# A helical minibinder against a class I SAM-dependent methyltransferase

A tryptophan projects from a helix of this class I SAM-dependent methyltransferase from Actinomycetes. Around it lie valines, alanines and a loop rich in proline and cysteine, with arginines along the margins. A 72-residue minibinder meets this surface with its first and third helices. All structures and binding outcomes here come from computation, not from experiment.

Target sequence: MPLTRDGTGPSCCLPGVGRFLAVLAAGCVGGMIGEMGTGVGVGAAWMASAMPADCRLVTVEMDPVRVTAARRVLADESRVEVVQGDSFDELARRAPFDLLFVDGGPSDQVVDLVRIGGRLVFDDVTPVAALPADSPFRTNDPKRDFFLADPRLVATEVVLPDLRNSLMVGTRVQ

Starting binder: EEEEEEEEIEELKMEIKFLIEMAEELGGDDDEVEEFIKIFAKSDDLNPDELEDILVKLAKKLYEILRKRRGR

In silico complex, binder last:
Amino acid sequence: MPLTRDGTGPSCCLPGVGRFLAVLAAGCVGGMIGEMGTGVGVGAAWMASAMPADCRLVTVEMDPVRVTAARRVLADESRVEVVQGDSFDELARRAPFDLLFVDGGPSDQVVDLVRIGGRLVFDDVTPVAALPADSPFRTNDPKRDFFLADPRLVATEVVLPDLRNSLMVGTRVQ
Amino acid sequence: EEEEEEEEIEELKMEIKFLIEMAEELGGDDDEVEEFIKIFAKSDDLNPDELEDILVKLAKKLYEILRKRRGR
């Protein structure tokens, strides 16, 4: 699907997203954190900076240039593994996760990677108030709809302080 | 190809700009961040390898800032 409507921003984790992920990561005692889409490692850096010492993080990136960059960024962090490959395939081999951060198009299979009681976080959602009046996303945003309707999740939208971006946040309950 | 390289350069510049803004918000007046701002201001002459190196160094600095904030 073309990304021209909402795909023009930087690929890096927003500060509000990073802070939110850090809050959740801090609670993952002895846990496993997953990230779909490493980029240069900013999201992983936020989570690793806050996660307990016994927590591990796996982040997956398809682009080998980005993998190399992220490995350089996180070289001194032994608790983080940067994996090159398909995000779903590689994360599935390491599931279940106590926290999973997703930046791609969702599938219902992604929820199955999260431990019951674990958290699933999805960014790249625009709050309705920030959408153009004629945007079809005002009433039909597949990402928002999936999170709010899936019976395996207890979920909500969290509007970031910039009022332009939202997270979808869910706890897996089944 | 030349079009792919131009797109790569613009993407790298956008990411660097975004990381600078984030580091300023988190770190305030860190001297190393100010040095990256000065280097980026002259970025029109930089090739993708040079831009990538700046991006990595800035992301590493960001991680250092994040760790320091926890270590009060």

Binder helix 1 runs along the target's P10–P15 loop, while helix 3 crosses target V40, V42 and the stretch from A69 to E77. Both reach the tryptophan, W46. Each variant makes one swap in the current lead, the best design so far, which at first is the starting binder.

## The charged margins

For this binder, E25Q is predicted to be binding-neutral. The glutamate in helix 1 forms a salt bridge with target R19, and glutamine replaces it with a hydrogen bond to the same arginine. A neutral polar partner appears sufficient here. The starting binder remains the lead.

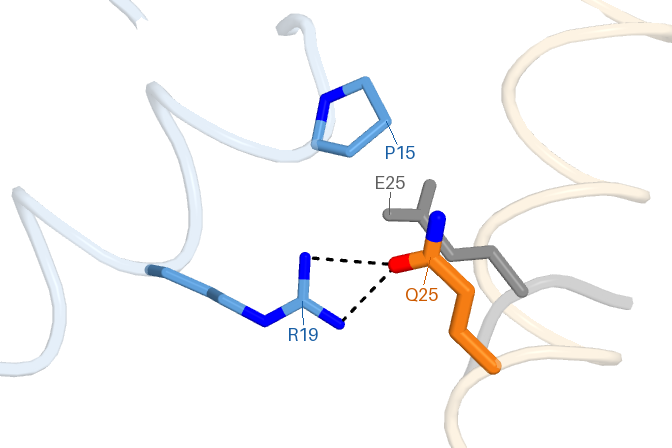
E25Q beside target P15 and R19, with the old side chain in gray, the new one in orange and target residues in blue. Dashes in these pictures mark polar contacts in a single prediction; the discussion ignores those that don't recur across predictions.

With V56D, the modelled association is disfavored relative to the current lead. The valine in helix 3 rests against target A69 and R72. Aspartate keeps the A69 contact and forms a salt bridge with R72, but binder D53 loses its own bridge to that arginine. The likely cost is placing a charge, which must shed water, against a partly nonpolar patch. Valine stays.

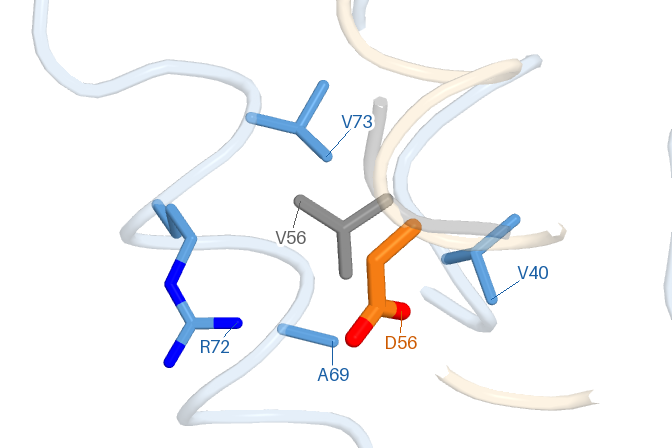
V56D with target V40, A69, R72 and V73.

## The proline–cysteine loop and the tryptophan

Set against the current lead, E15W comes out as a tie in predicted binding. In helix 1, the glutamate hydrogen-bonds to target S11, touches C12 and pairs with R66. Tryptophan gives up the polar links and lies against target C12 and L14, while binder M14 and F18 each lose some loop contact. The new nonpolar surface may roughly offset these losses, and the swap is not kept.

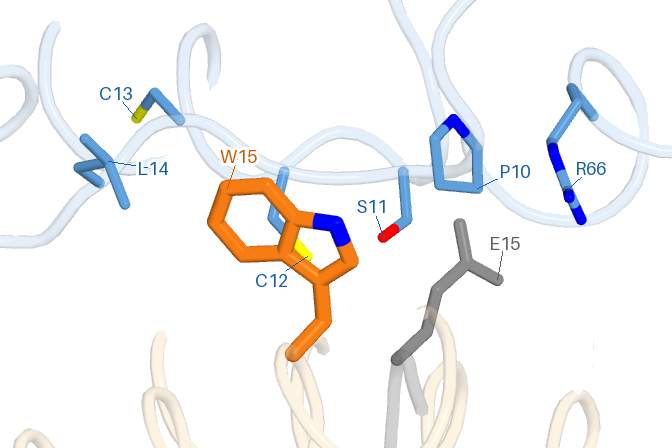
E15W with target P10 through L14 and R66.

With M22V included, the binder is expected to track the current lead closely. Methionine reaches from helix 1 to target P15 and V42, whereas the shorter valine touches P15 and W46. Trading one hydrophobic neighbor for another seems to cost little, and methionine is retained.

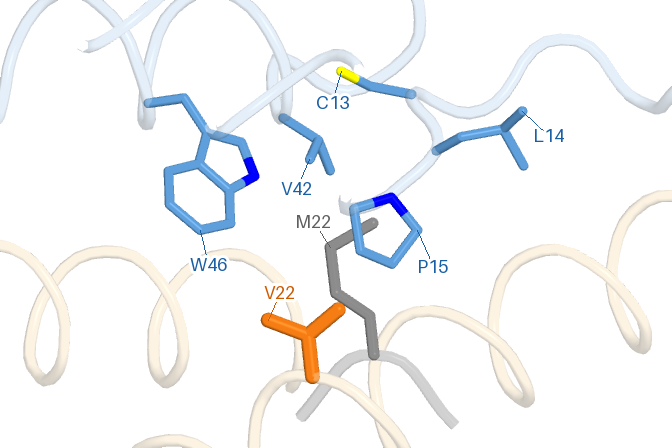
M22V with target C13, L14, P15, V42 and W46.

The computed verdict on L26M is unchanged binding. Both side chains lie against target W46, and no other contact changes. The indole ring apparently accepts a branched or an unbranched nonpolar partner of this size. Leucine stays.

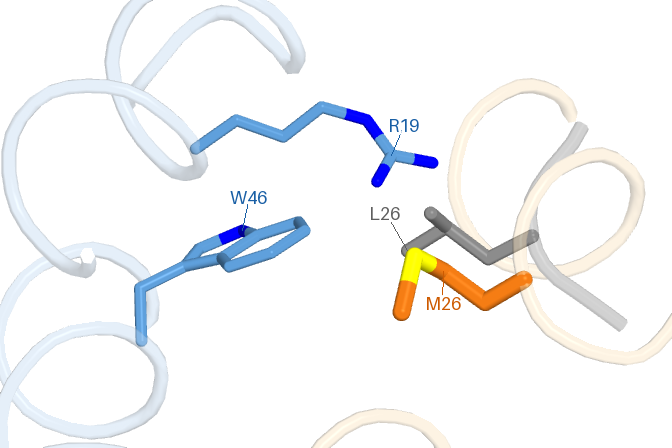
L26M with target R19 and W46.

## The outskirts of the site

R67Y leaves predicted target engagement comparable to that of the current lead. The arginine in helix 3 only grazes target S49, and tyrosine just brushes S49 and E77. Nearby, binder K60 gains a salt bridge with target D76, while binder Y63 loses touch with A48 and S49. These shifts may cancel, and the lead is unchanged.

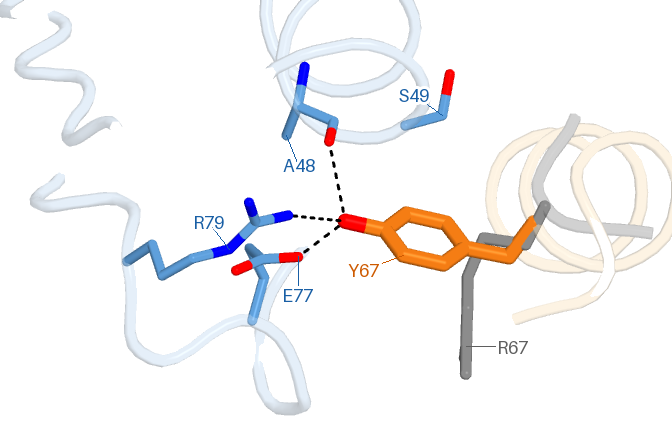
R67Y with target A48, S49, E77 and R79.

E11R is modelled as neutral for binding. The glutamate in helix 1 has no lasting contact with the target, and arginine brings a positive charge close to target R66. Any repulsion seems small, perhaps because a flexible side chain at the edge can stay in water. The swap is set aside.

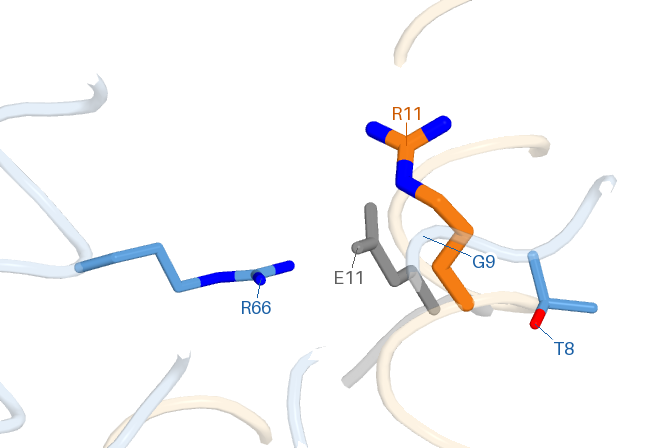
E11R with target T8, G9 and R66.

## Helix 3 beside the target's alanine and arginine

For the binder carrying V56M, predicted association is favored over the current lead. Methionine meets the same target residues as valine, A69 and R72, and binder A59 now also reaches target V40. Binder D53 again loses its bridge to R72, so that loss alone is unlikely to explain the aspartate result. An uncharged side chain plausibly suits the alanine and the arginine's hydrocarbon stem, although the contacts do not establish why methionine beats valine. V56M becomes the lead.

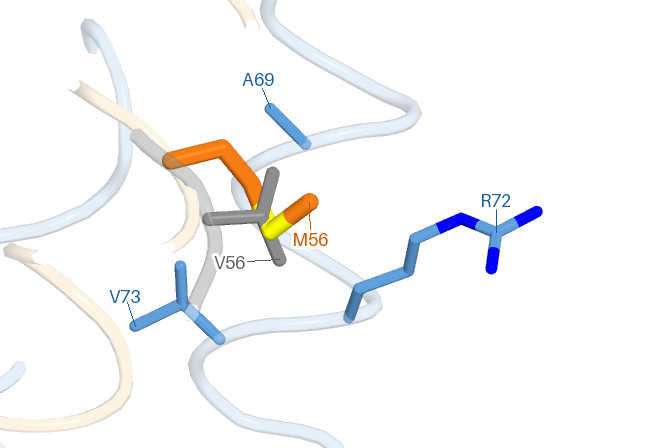
V56M with target A69, R72 and V73.

## Helix 1 along the loop

Between E15Y and the current lead, the computed binding advantage goes to the lead. In this background, the glutamate touches target P10 and C12 and pairs with R66. Tyrosine lies along P10, S11 and C12 and hydrogen-bonds to the S11 backbone, but cannot keep the salt bridge.

Binder E52, which by now also pairs with target R66, loses its bridge too, and binder A59 leaves target V40. Since tryptophan was tolerated in the starting binder, these wider losses are a likelier cause than the removal of E15 alone. Glutamate is kept.

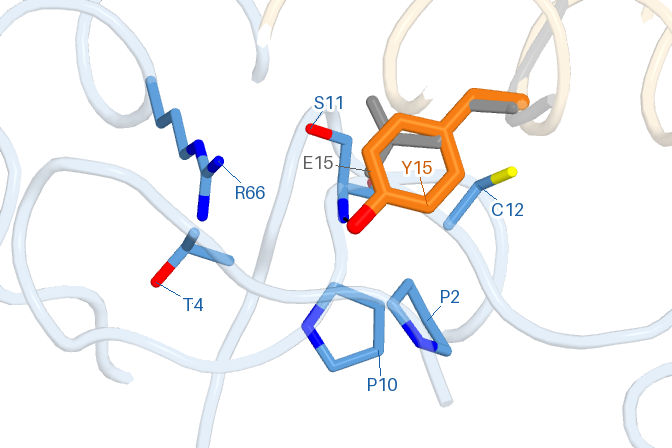
E15Y with target P2, T4, P10, S11, C12 and R66.

As long as F18I is included, the binder is predicted to outbind the current lead. Phenylalanine touches target P10, C12 and L14; isoleucine holds C12 and L14 and adds no new partner. A compact aliphatic group may fit the loop more comfortably than a flat ring, though the contacts alone do not explain the gain. The lead now carries V56M+F18I.

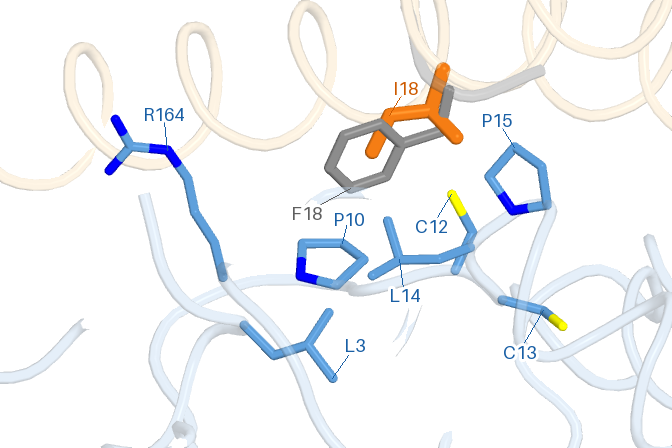
F18I with target L3, P10, C12 through P15 and R164.

## The length of helix 3

The verdict on M56T is no real change in predicted binding. Threonine keeps the contacts with target A69 and R72, although binder A59 lets go of target V40. A small, partly polar residue thus matches methionine in this background, which argues against length or hydrophobicity alone as the source of the earlier gain. Methionine stays.

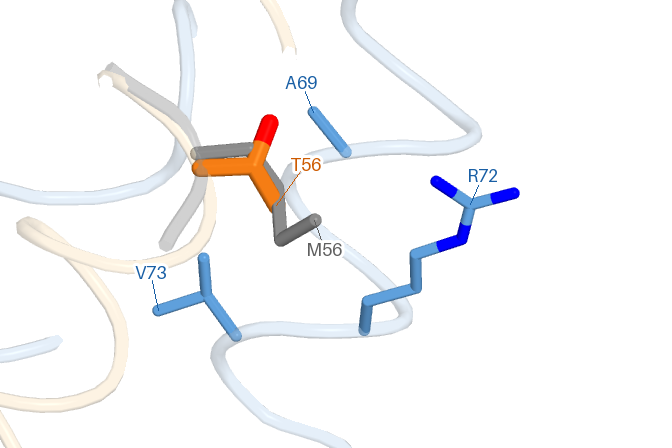
M56T with target A69, R72 and V73.

Y63V gives modelled target engagement comparable to the current lead's. Tyrosine spans target A45, S49, L74 and E77 and hydrogen-bonds to E77. Valine touches only E77, and binder L62 loses target V42, while binder R67 gains a salt bridge with E77. That bridge may compensate, but a residue with many neighbors is evidently not always indispensable. The lead keeps tyrosine.

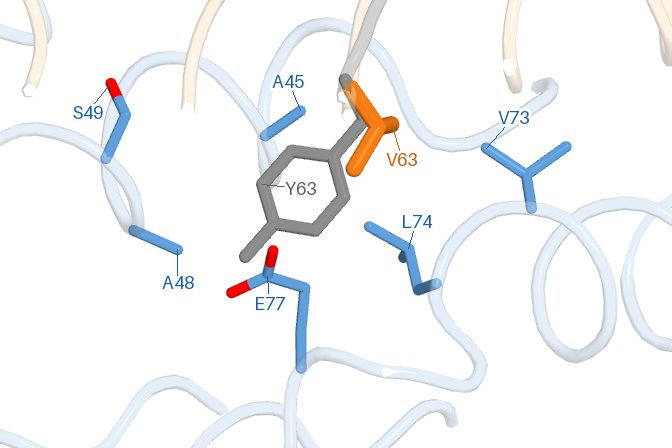
Y63V with target A45, A48, S49, V73, L74 and E77.

For this binder, A59L is predicted to hinder binding severely. Alanine sits against target V40 and V73, and leucine meets the same valines. Elsewhere, binder E15 and E52 lose their bridges to target R66, and binder L19 leaves target V42. A methyl group probably fills the available space, so the larger side chain would prop the surfaces apart. Alanine is retained.

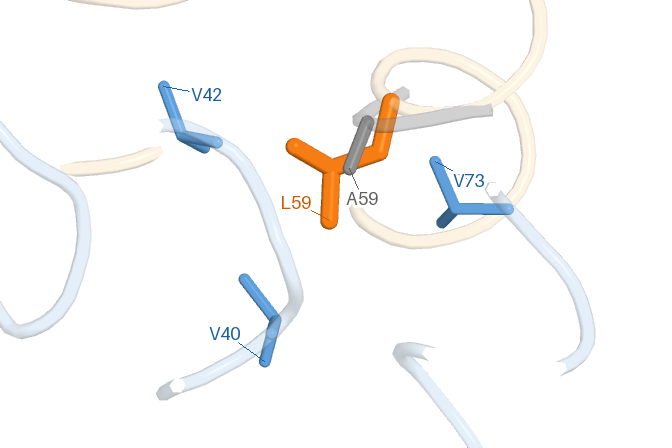
A59L with target V40, V42 and V73.

With I54L, the computed association is favored over the current lead. Neither side chain makes sustained contact with the target, so the interface offers no direct explanation. Leucine generally suits a helix better than the β-branched isoleucine, and it may steady helix 3 or its fit within the binder. I54L joins V56M+F18I in the lead.

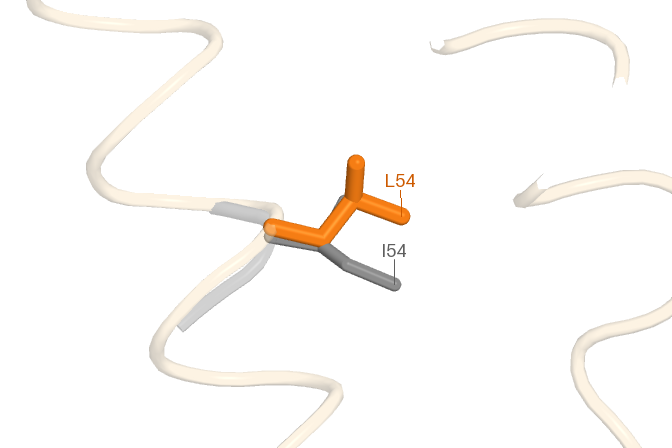
I54L, with no target residue near enough to be drawn.

In L55Y versus the current lead, the lead holds a large advantage in predicted binding. Tyrosine touches target V40 as leucine does, but the binder shifts on the target. Binder E15 gains contact with target S11, including a backbone hydrogen bond, yet both E15 and E52 lose target R66, and binder Y63 loses S49. The ring is probably too bulky for this spot, and leucine stays.

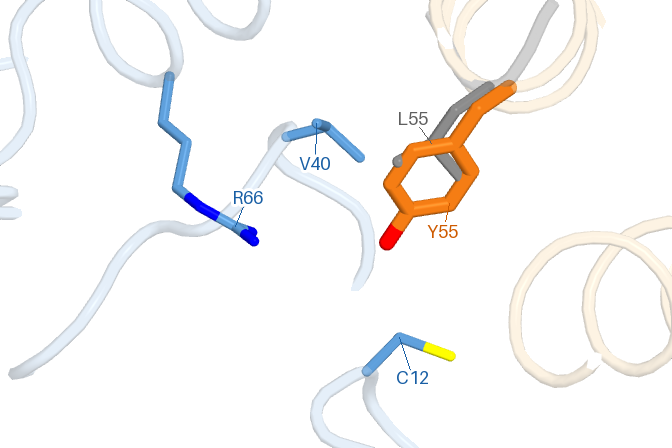
L55Y with target C12, V40 and R66.

## The binder's C-terminus

With R72Q included, the binder is expected to bind much as the current lead does. The binder's terminal arginine hydrogen-bonds to the backbone of target A48 and M51, but also sits near the like charge of target R79. Glutamine makes no persistent contact. Losing attraction and repulsion together may even out, and the swap is not adopted.

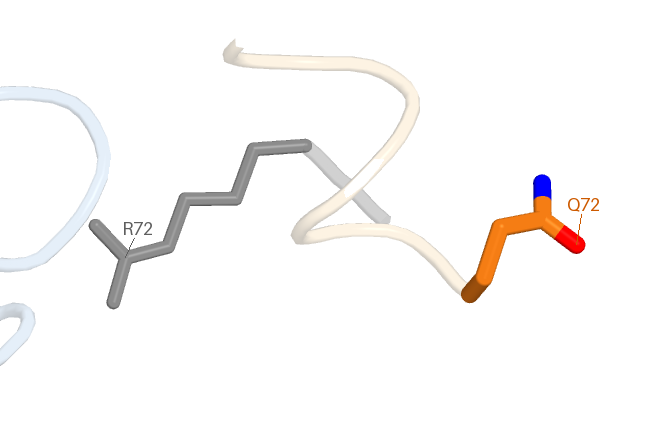
R72Q, with the old binder laid onto the new pose and no target residue near enough to be drawn.

## The interface as a whole

The best design carries F18I+I54L+V56M. It is predicted to bind far better than the starting binder, and its interface is modelled with confidence.

Final binder: EEEEEEEEIEELKMEIKILIEMAEELGGDDDEVEEFIKIFAKSDDLNPDELEDLLMKLAKKLYEILRKRRGR

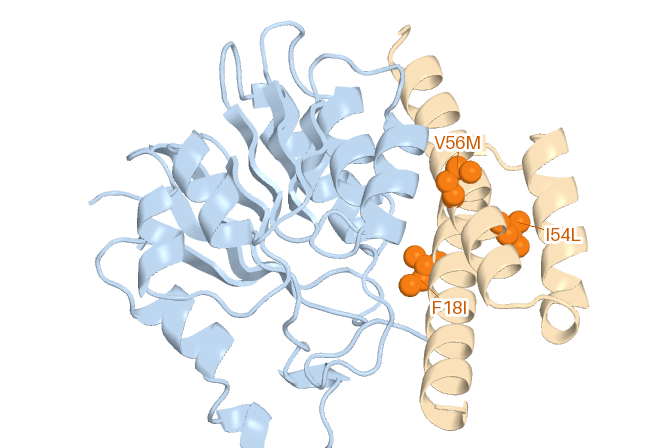
The final complex, with the target in pale blue, the binder in pale orange and side chains that differ from the start as orange spheres.

The predictions favor a close nonpolar fit of modest side chains. On helix 3, binder L55 and A59 cover target V40, with A59 also meeting V73. Added bulk at either position is the clearest thing to avoid. Binder position 56, against target A69 and R72, does well with methionine or threonine and poorly with aspartate, despite the salt bridge on offer. Away from the target, position 54 favors leucine over isoleucine.

On helix 1, the models prefer isoleucine to phenylalanine at position 18, against the target's proline–cysteine loop. Binder positions 22 and 26, near target P15 and W46, accept the alternative aliphatic residues tried.

Among the polar contacts, the predictions favor keeping binder E15 and E52 paired with target R66. Every variant that loses both bridges fares worse, although their loss may be a sign of poor seating rather than its cause. Binder position 25 can meet target R19 with an acid or an amide, and positions 11, 63, 67 and 72 tolerate the swaps tested. At this site, a new contact appears less valuable than a side chain that lets both helices stay in place.